Student: What are the two sequences?

Tutor: The target is the protein component of a bacterial ribonuclease P: MLKKVNRLTSKFEFNITRKYGIKHVGSFVTVYSLKPTNYIGSVKVGVVVSNRVYPKAAKRNYFKRVLRENIRNAIKEIDENKVKNLWIVVQARQEIIGRTYEEISADIIKILQKIFIAN

The starting binder is a nanobody: DVQLVESGGGLVNPGGSLRLSCAASGRPISSIGMGWFRQAPGKEREFVVAIYGSGATIDAVSLEGRFTISRDNAKNTVYLQINSLRPEDTAVYYCASSPKPSLAGLLRERRYDYWGQGTLVTVSS

Predicted complex (target, then binder):
């Protein structure tokens, strides 16, 4: 579970991050990253799994948990204190359907590694 | 419980390629994480690439995709393919195993329990 301080919580934050952030397209996810001009603080992360990816809520919740776990592990392992003032949205692509936990994890971690190390 | 023996190091010319091998015993490599690290003279040991699970891999982004891991489960052996060798790739290369990592955890040296003795790769000028 992501710590409360590391969560995007508002529709505004999600919308701005997706609209103005740098887009990184993976095989199974798209990741948007934004350094908002007036945000000072810890990295904030949100996840999106739309009805168009999967209509059943239980499966969408599974994918959300997978995405959040990968982000939590990445913050912990890749860059515990290197990212600041950054908002990230991880959005599932339809290609995520039928992929194993490990395949999804590899896709996310590769993109997050680029974001956290470059920052 | 896991023993790891690297081989295949040596002297190579810049721009060349080299394949390192790591023979494992004690546990099936399909059930654990396997990774490659390297240590250049005077520098800290750094992550290169790892493989786990159904064959998922993760590599160090800074190495620009020049390093590829593969495995042969029947021979219980992992390989490191190094392409477009540069003088800065000169290092001792280590194979390591991790019993139950997250994929993000495979990037961290401290998550690996067993290590080989290393094999030296020297890239000449």
């Amino acid at each position: 579970m992501l710590k409360k301080v590391n969560r995007l919580t508002s529709k505004f934050e999600f919308n701005i991050t997706r609209k103005y952030g740098i887009k990184h397209v993976g095989s199974f996810v798209t990741v948007y990253s934004l350094k908002p001009t007036n945000y000072i603080g810890s990295v904030k992360v949100g996840v999106v799994v739309s009805n168009r990816v999967y209509p059943k809520a239980a499966k969408r919740n599974y994918f959300k948990r997978v995405l959040r776990e990968n982000i939590r592990n990445a913050i912990k392992e890749i860059d515990e204190n290197k990212v600041k003032n950054l908002w990230i949205v991880v959005q599932a692509r339809q290609e995520i359907i039928g992929r194993t936990y490990e395949e999804i994890s590899a896709d996310i971690i590769k993109i997050l590694q680029k974001i956290f190390i470059a920052n | 419980d896991v023993q790891l023996v690297e081989s295949g190091g040596g002297l190579v010319n810049p721009g060349g390629s080299l394949r390192l091998s790591c023979a494992a015993s004690g546990r099936p490599i399909s059930s654990i994480g396997m990774g490659w690290f390297r240590q250049a003279p005077g520098k800290e040991r750094e992550f290169v690439v790892a493989i786990y699970g159904s064959g998922a891999t993760i590599d160090a982004v800074s190495l620009e995709g020049r390093f590829t891991i593969s495995r042969d489960n029947a021979k219980n052996t992992v390989y490191l393919q190094i392409n477009s060798l540069r003088p800065e790739d000169t290092a001792v290369y280590y194979c390591a195993s991790s019993p139950k990592p997250s994929l993000a955890g495979l990037l961290r040296e401290r998550r690996y329990d067993y290590w080989g003795q290393g094999t030296l790769v020297t890239v000449s000028s």

Student: Where do they meet?

Tutor: On a helical face of the target. Counting sequentially along each chain, without antibody numbering, the binder's CDR2 and framework residue V61 lie along target E102, I109, Q113 and K114. CDR3 covers target N73, A74, E77, I78, S105, A106 and I109. All the structures and binding effects here are computed, so treat them as plausible estimates rather than measurements.

Student: In the binder's CDR2, Y52 only grazes target E102. Is Y52->S likely to harm binding?

Tutor: No, it is predicted to help, and this becomes the incumbent, the best design so far. S52 makes no lasting target contact, and binder S54 loses its backbone hydrogen bond to target E102, so the contacts don't explain the gain.

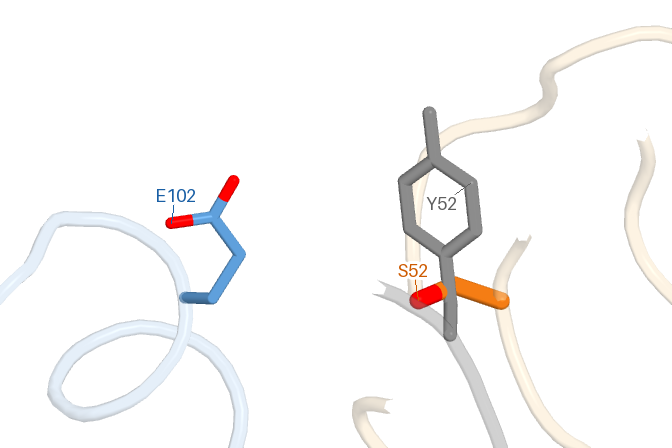
Y52->S beside target E102, with the old side chain gray, the new one orange and target residues blue. Throughout, dashed lines are the polar contacts of just the one model drawn; the text counts only contacts that most of the models share.

Student: Binder S54 now just brushes target E102. In CDR3, R110 and R111 form salt bridges with target E77, though R111 is also near the like-charged target K76. How does predicted affinity change with S54->E/R110->T/R111->G?

Tutor: It falls sharply, and the binder has no reliable placement. Removing both salt bridges while putting an acid near target E102 could explain that, but the step doesn't separate these effects.

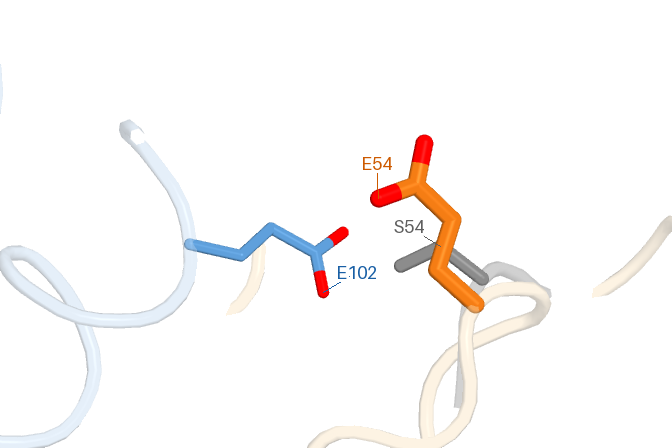
S54->E with target E102.

Student: Binder D59, in CDR2, has a salt bridge to target K110 and a backbone hydrogen bond to target Q113. G105 skims target E77, and R110 pairs with it. Would D59->L/G105->R/R110->L be a gain or a loss?

Tutor: A large predicted loss. L59 hardly reaches target Q113, L110 has no settled contact, and binder V61 loses its backbone hydrogen bond to Q113. R105 rests against target E77 and binder R108 gains a salt bridge there, but that apparently cannot make up for the lost polar contacts.

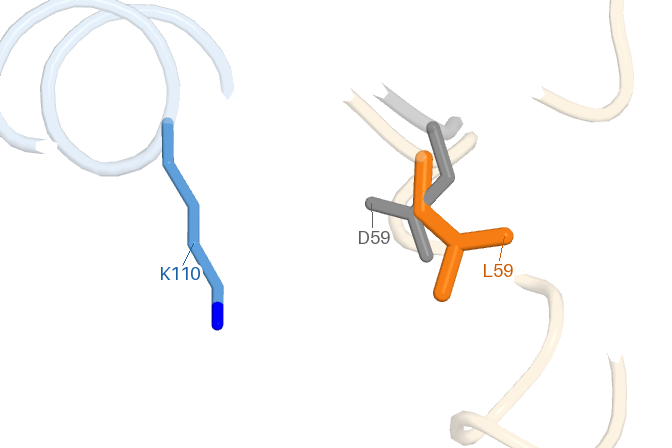
D59->L with target K110.

Student: CDR3's L107 nestles against target I78 and Q113. With L107->R alone, is predicted binding increased, decreased or unchanged?

Tutor: Greatly decreased, with no convincing bound arrangement. Leucine suits the hydrocarbon surface of target I78, whereas arginine probably forces a charge into a spot that is costly to strip of water.

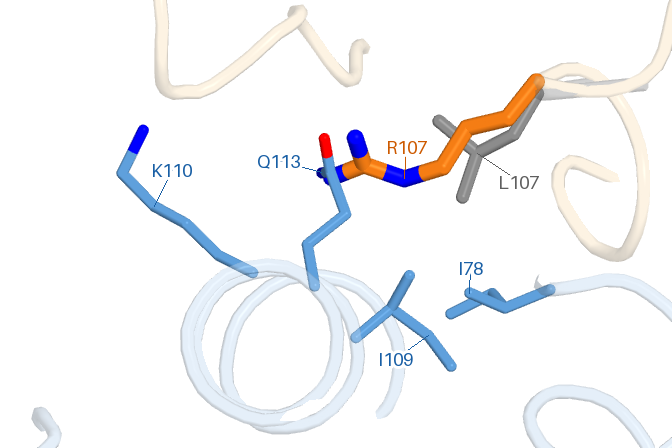
L107->R laid onto the earlier design's pose, among target I78, I109, K110 and Q113.

Student: Binder D59 still holds target K110 and Q113, while CDR3's S102 and G105 lightly touch target N73 and E77 respectively. Can you help me understand how D59->N/S102->A/G105->N affects recognition?

Tutor: Predicted recognition suffers badly, and the binder's position becomes uncertain. Asparagine keeps aspartate's shape but lacks the charge to pair with target K110. That may matter, though the CDR3 substitutions could also be responsible.

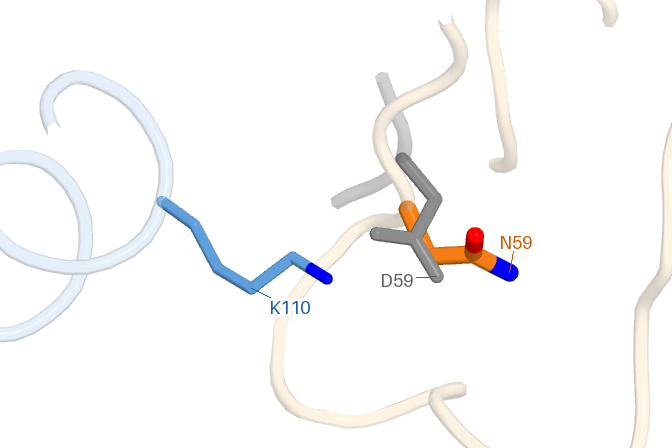
D59->N with target K110.

Student: Next to S102, binder L103 sits against target S105 and A106, and R110 still bridges to target E77. If we introduced S102->L/L103->I/R110->E, should we expect improvement?

Tutor: No, expect a decline. L102 and I103 both reach target E102, and I103 adds a backbone hydrogen bond to it while keeping leucine's contacts. But E110 has no stable partner, and binder L107 shifts from target I78 to I109. Reversing the charge near target E77 plausibly outweighs the additions.

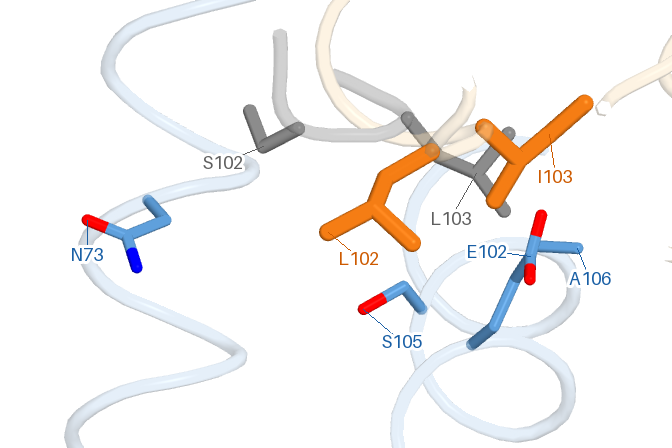
L103->I and S102->L among target N73, E102, S105 and A106.

Student: CDR3's R108 lies against target E77 and hydrogen-bonds to its backbone. Is R108->G likely to be harmful?

Tutor: Yes, the prediction is weaker binding. Glycine scarcely meets E77, and binder A104 and L107 lose their contacts with target E77 and I78 respectively. The arginine seems to help seat its neighbours, and glycine may also loosen the loop.

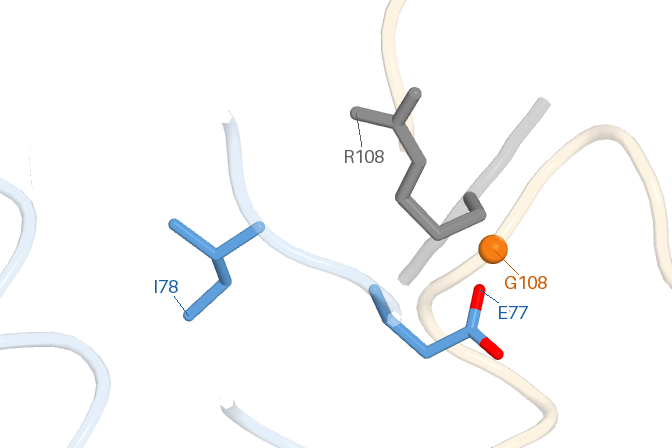
R108->G with target E77 and I78.

Student: Binder I58, in CDR2, leans on target I109, L103 on target S105 and A106, and L107 on target I78 and Q113. Describe the change in predicted affinity from I58->Y/L103->F/L107->A.

Tutor: It drops steeply, leaving no trustworthy pose. The aromatic rings may crowd the helix while alanine leaves a gap by target I78, but none can be blamed individually.

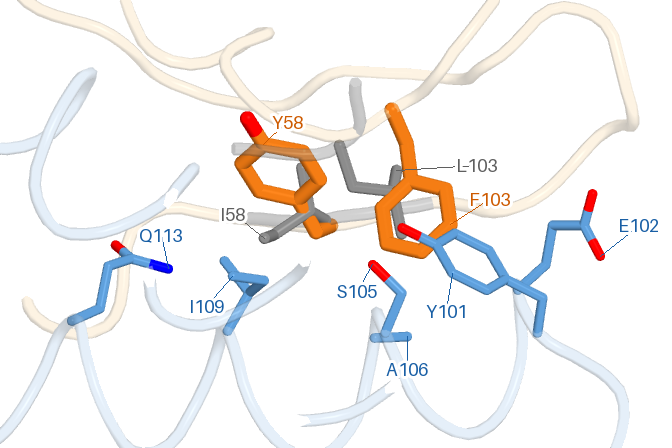
L103->F and I58->Y laid onto the earlier design's pose, among target Y101, E102, S105, A106, I109 and Q113.

Student: Would S102->E/L103->I/R108->F be a gain or a loss? The old residues are the binder's light touch on target N73, its contact with target S105 and A106, and its hydrogen bond to the backbone of target E77.

Tutor: A heavy loss in the prediction, and the complex has no dependable arrangement. Phenylalanine cannot donate that hydrogen bond, and glutamate adds negative charge near an acidic stretch of the target. Either might contribute.

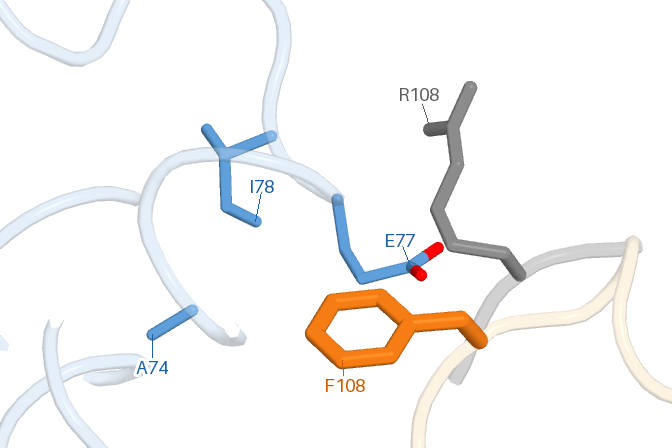
R108->F with target A74, E77 and I78.

Student: Binder R111 pairs with target E77 but sits close to target K76. Classify predicted binding after R111->L as increased, decreased or unchanged.

Tutor: Decreased. Leucine makes only a glancing contact with E77. Since this substitution comes alone, it suggests that the salt bridge is worth more than any repulsion from K76 costs.

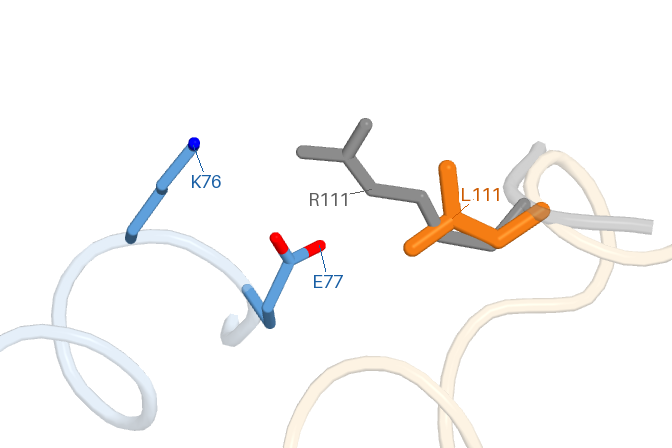
R111->L with target K76 and E77.

Student: Binder I58 meets target I109, CDR3's A104 fits against target N73, E77 and I109, and G105 skims target E77. I wonder what I58->V/A104->W/G105->Q does to recognition.

Tutor: Predicted recognition improves, and this is the new incumbent. W104 hydrogen-bonds to target N70 and spreads over target N70, N73, A74, I108, I109 and L112. V58 keeps target I109, and Q105 still only skims E77. Binder V61 gains target K110, L103 leaves target S105, and L107 trades target I78 and Q113 for I109. Burying the large ring may help, but it arrives with other substitutions, so it cannot take sole credit.

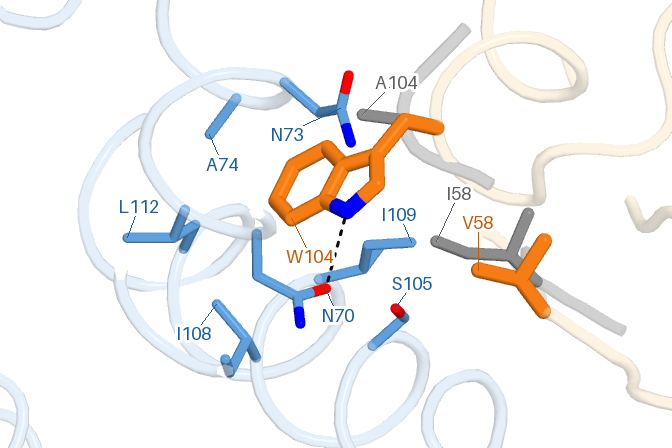
A104->W and I58->V among target N70, N73, A74, S105, I108, I109 and L112.

Student: Binder W104 has that broad contact, Q105 brushes target E77, and CDR1's S31 has no regular partner. Should we expect S31->T/W104->A/Q105->A to improve the binder?

Tutor: No, expect a steep decline. A104 touches target N73, E77 and I109, giving up the ring's wider reach. T31 stays clear of the target and A105 hardly meets E77, while binder V58 loses target I109 and V61 loses target K110. Shrinking both neighbouring CDR3 residues together may unsettle the fit.

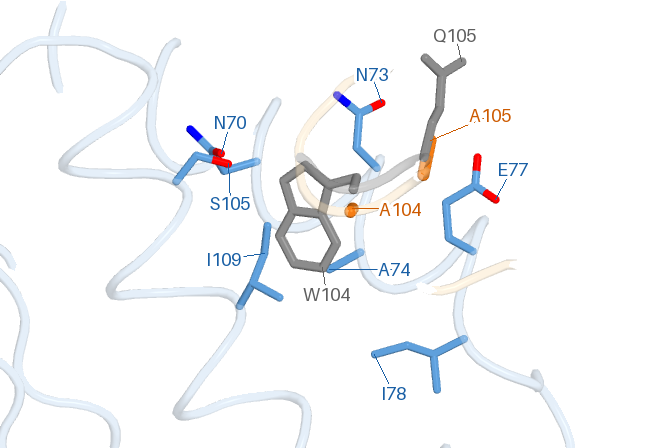
W104->A and Q105->A among target N70, N73, A74, E77, I78, S105 and I109.

Student: In this incumbent, binder S54 hydrogen-bonds to target E102. Is S54->N likely to do harm?

Tutor: No, it is predicted to be about neutral, and the incumbent stays. Asparagine only grazes E102, so that hydrogen bond appears dispensable here.

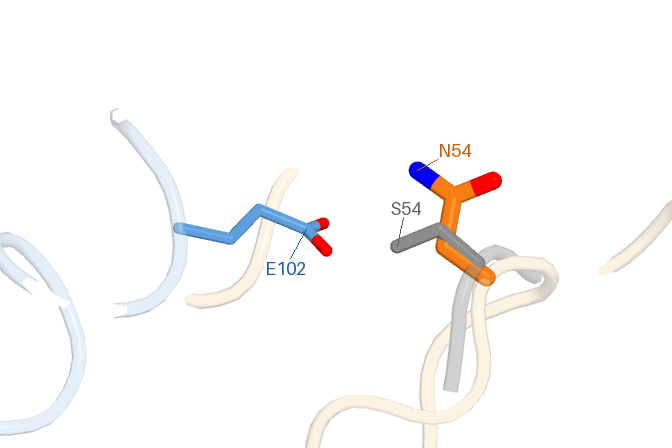
S54->N with target E102.

Student: Besides S54's bond to target E102, CDR2's T57 lightly touches target A106, and L107 rests on target I109. What happens to predicted affinity with S54->T/T57->V/L107->I?

Tutor: It falls. Each new residue keeps its predecessor's contact, including the hydrogen bond, so the contacts offer no explanation. Even conservative substitutions can add up to a predicted loss.

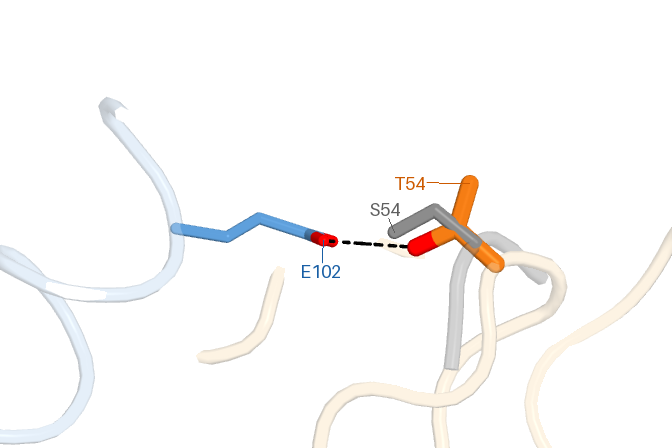
S54->T with target E102.

Student: With binder L107 now against target I109 instead of I78, would L107->R be a gain or a loss?

Tutor: A large predicted loss. Arginine lies against target Q113 and hydrogen-bonds to it, but leaves I109. Binder V58 also loses I109, and V61 loses target K110 and its backbone bond to Q113. A new polar contact seems poor compensation for disturbing the hydrophobic centre.

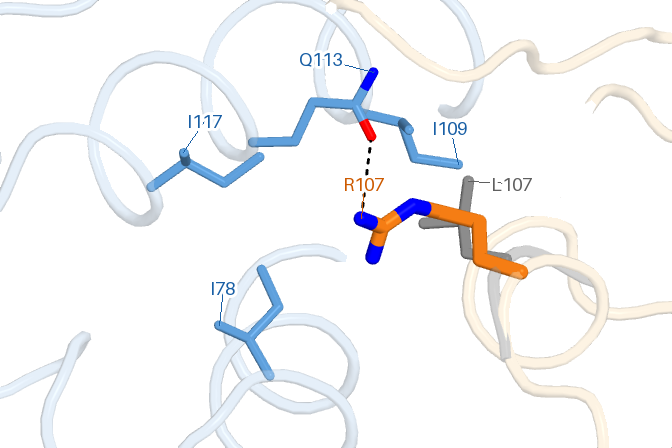
L107->R among target I78, I109, Q113 and I117.

Student: CDR2's A56 sits against target E102, CDR3's K100 has no lasting contact, and W104 spans target N70 to L112 across the site. Does A56->V/K100->A/W104->A leave predicted binding increased, decreased or unchanged?

Tutor: Increased, making this the incumbent. V56 reaches target E103 as well as E102, and A100 stays off the target. A104 fits against target A74, E77 and I109, binder L103 regains target S105, and Q105 settles onto target E77. So tryptophan is not essential. The earlier return to alanine also removed Q105 and lacked V56 and A100, which suggests that the outcome depends on the accompanying residues, though we cannot say which.

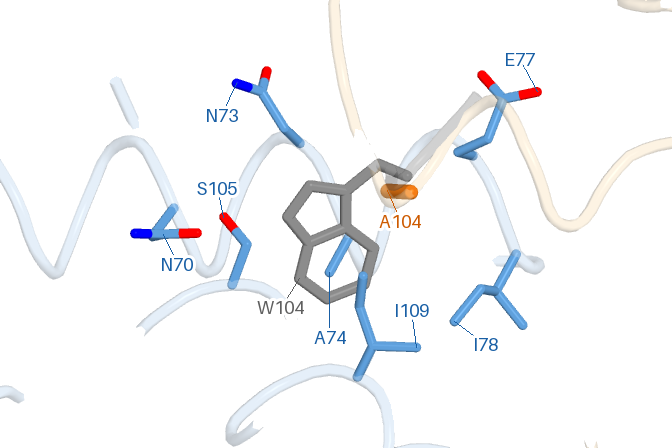
W104->A among target N70, N73, A74, E77, I78, S105 and I109.

Student: Which design comes out best overall?

Tutor: This one, carrying Y52->S/A56->V/I58->V/K100->A/G105->Q. It is predicted to bind far better than the start, with a confidently modelled interface: DVQLVESGGGLVNPGGSLRLSCAASGRPISSIGMGWFRQAPGKEREFVVAISGSGVTVDAVSLEGRFTISRDNAKNTVYLQINSLRPEDTAVYYCASSPAPSLAQLLRERRYDYWGQGTLVTVSS

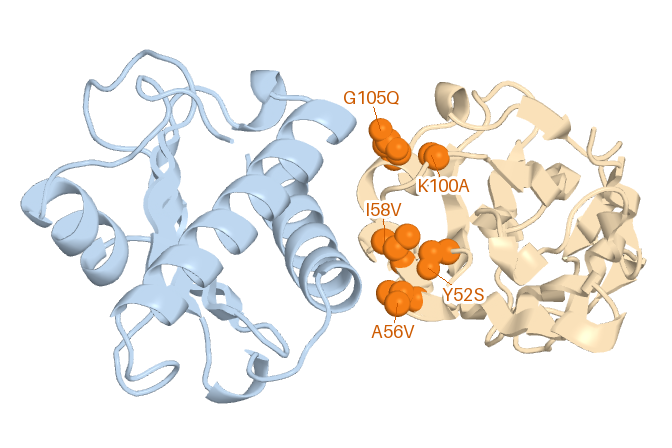
The whole final complex, with the target pale blue, the binder pale orange and side chains that differ from the start as orange spheres.

Student: So what does this target want from a binder?

Tutor: The predictions favor a hydrophobic centre with polar anchors around it. Binder V58, L103, A104 and L107 gather on target I109, with L107 also covering target I78. Position 107 does best as leucine, while 104 can be alanine or tryptophan, depending on the rest of the design.

At target E77, they favor arginines: R108 lying against it, and R110 and R111 forming salt bridges, with Q105 alongside. The evidence is clearest for R108 and R111, each replaced alone. At target E102, they favor small CDR2 residues, with S52 and S54 hydrogen-bonding and V56 adding contact, although asparagine is tolerated at 54. Binder D59 and V61 hold target Q113 through backbone hydrogen bonds, and aspartate at 59 can also pair with target K110.

They argue against arginine at 107 and against stripping the arginines around target E77. Less firmly, since these come only in combinations, they disfavor neutralizing binder D59, adding acids near target E77 or E102, and placing aromatic rings at binder 58 and 103.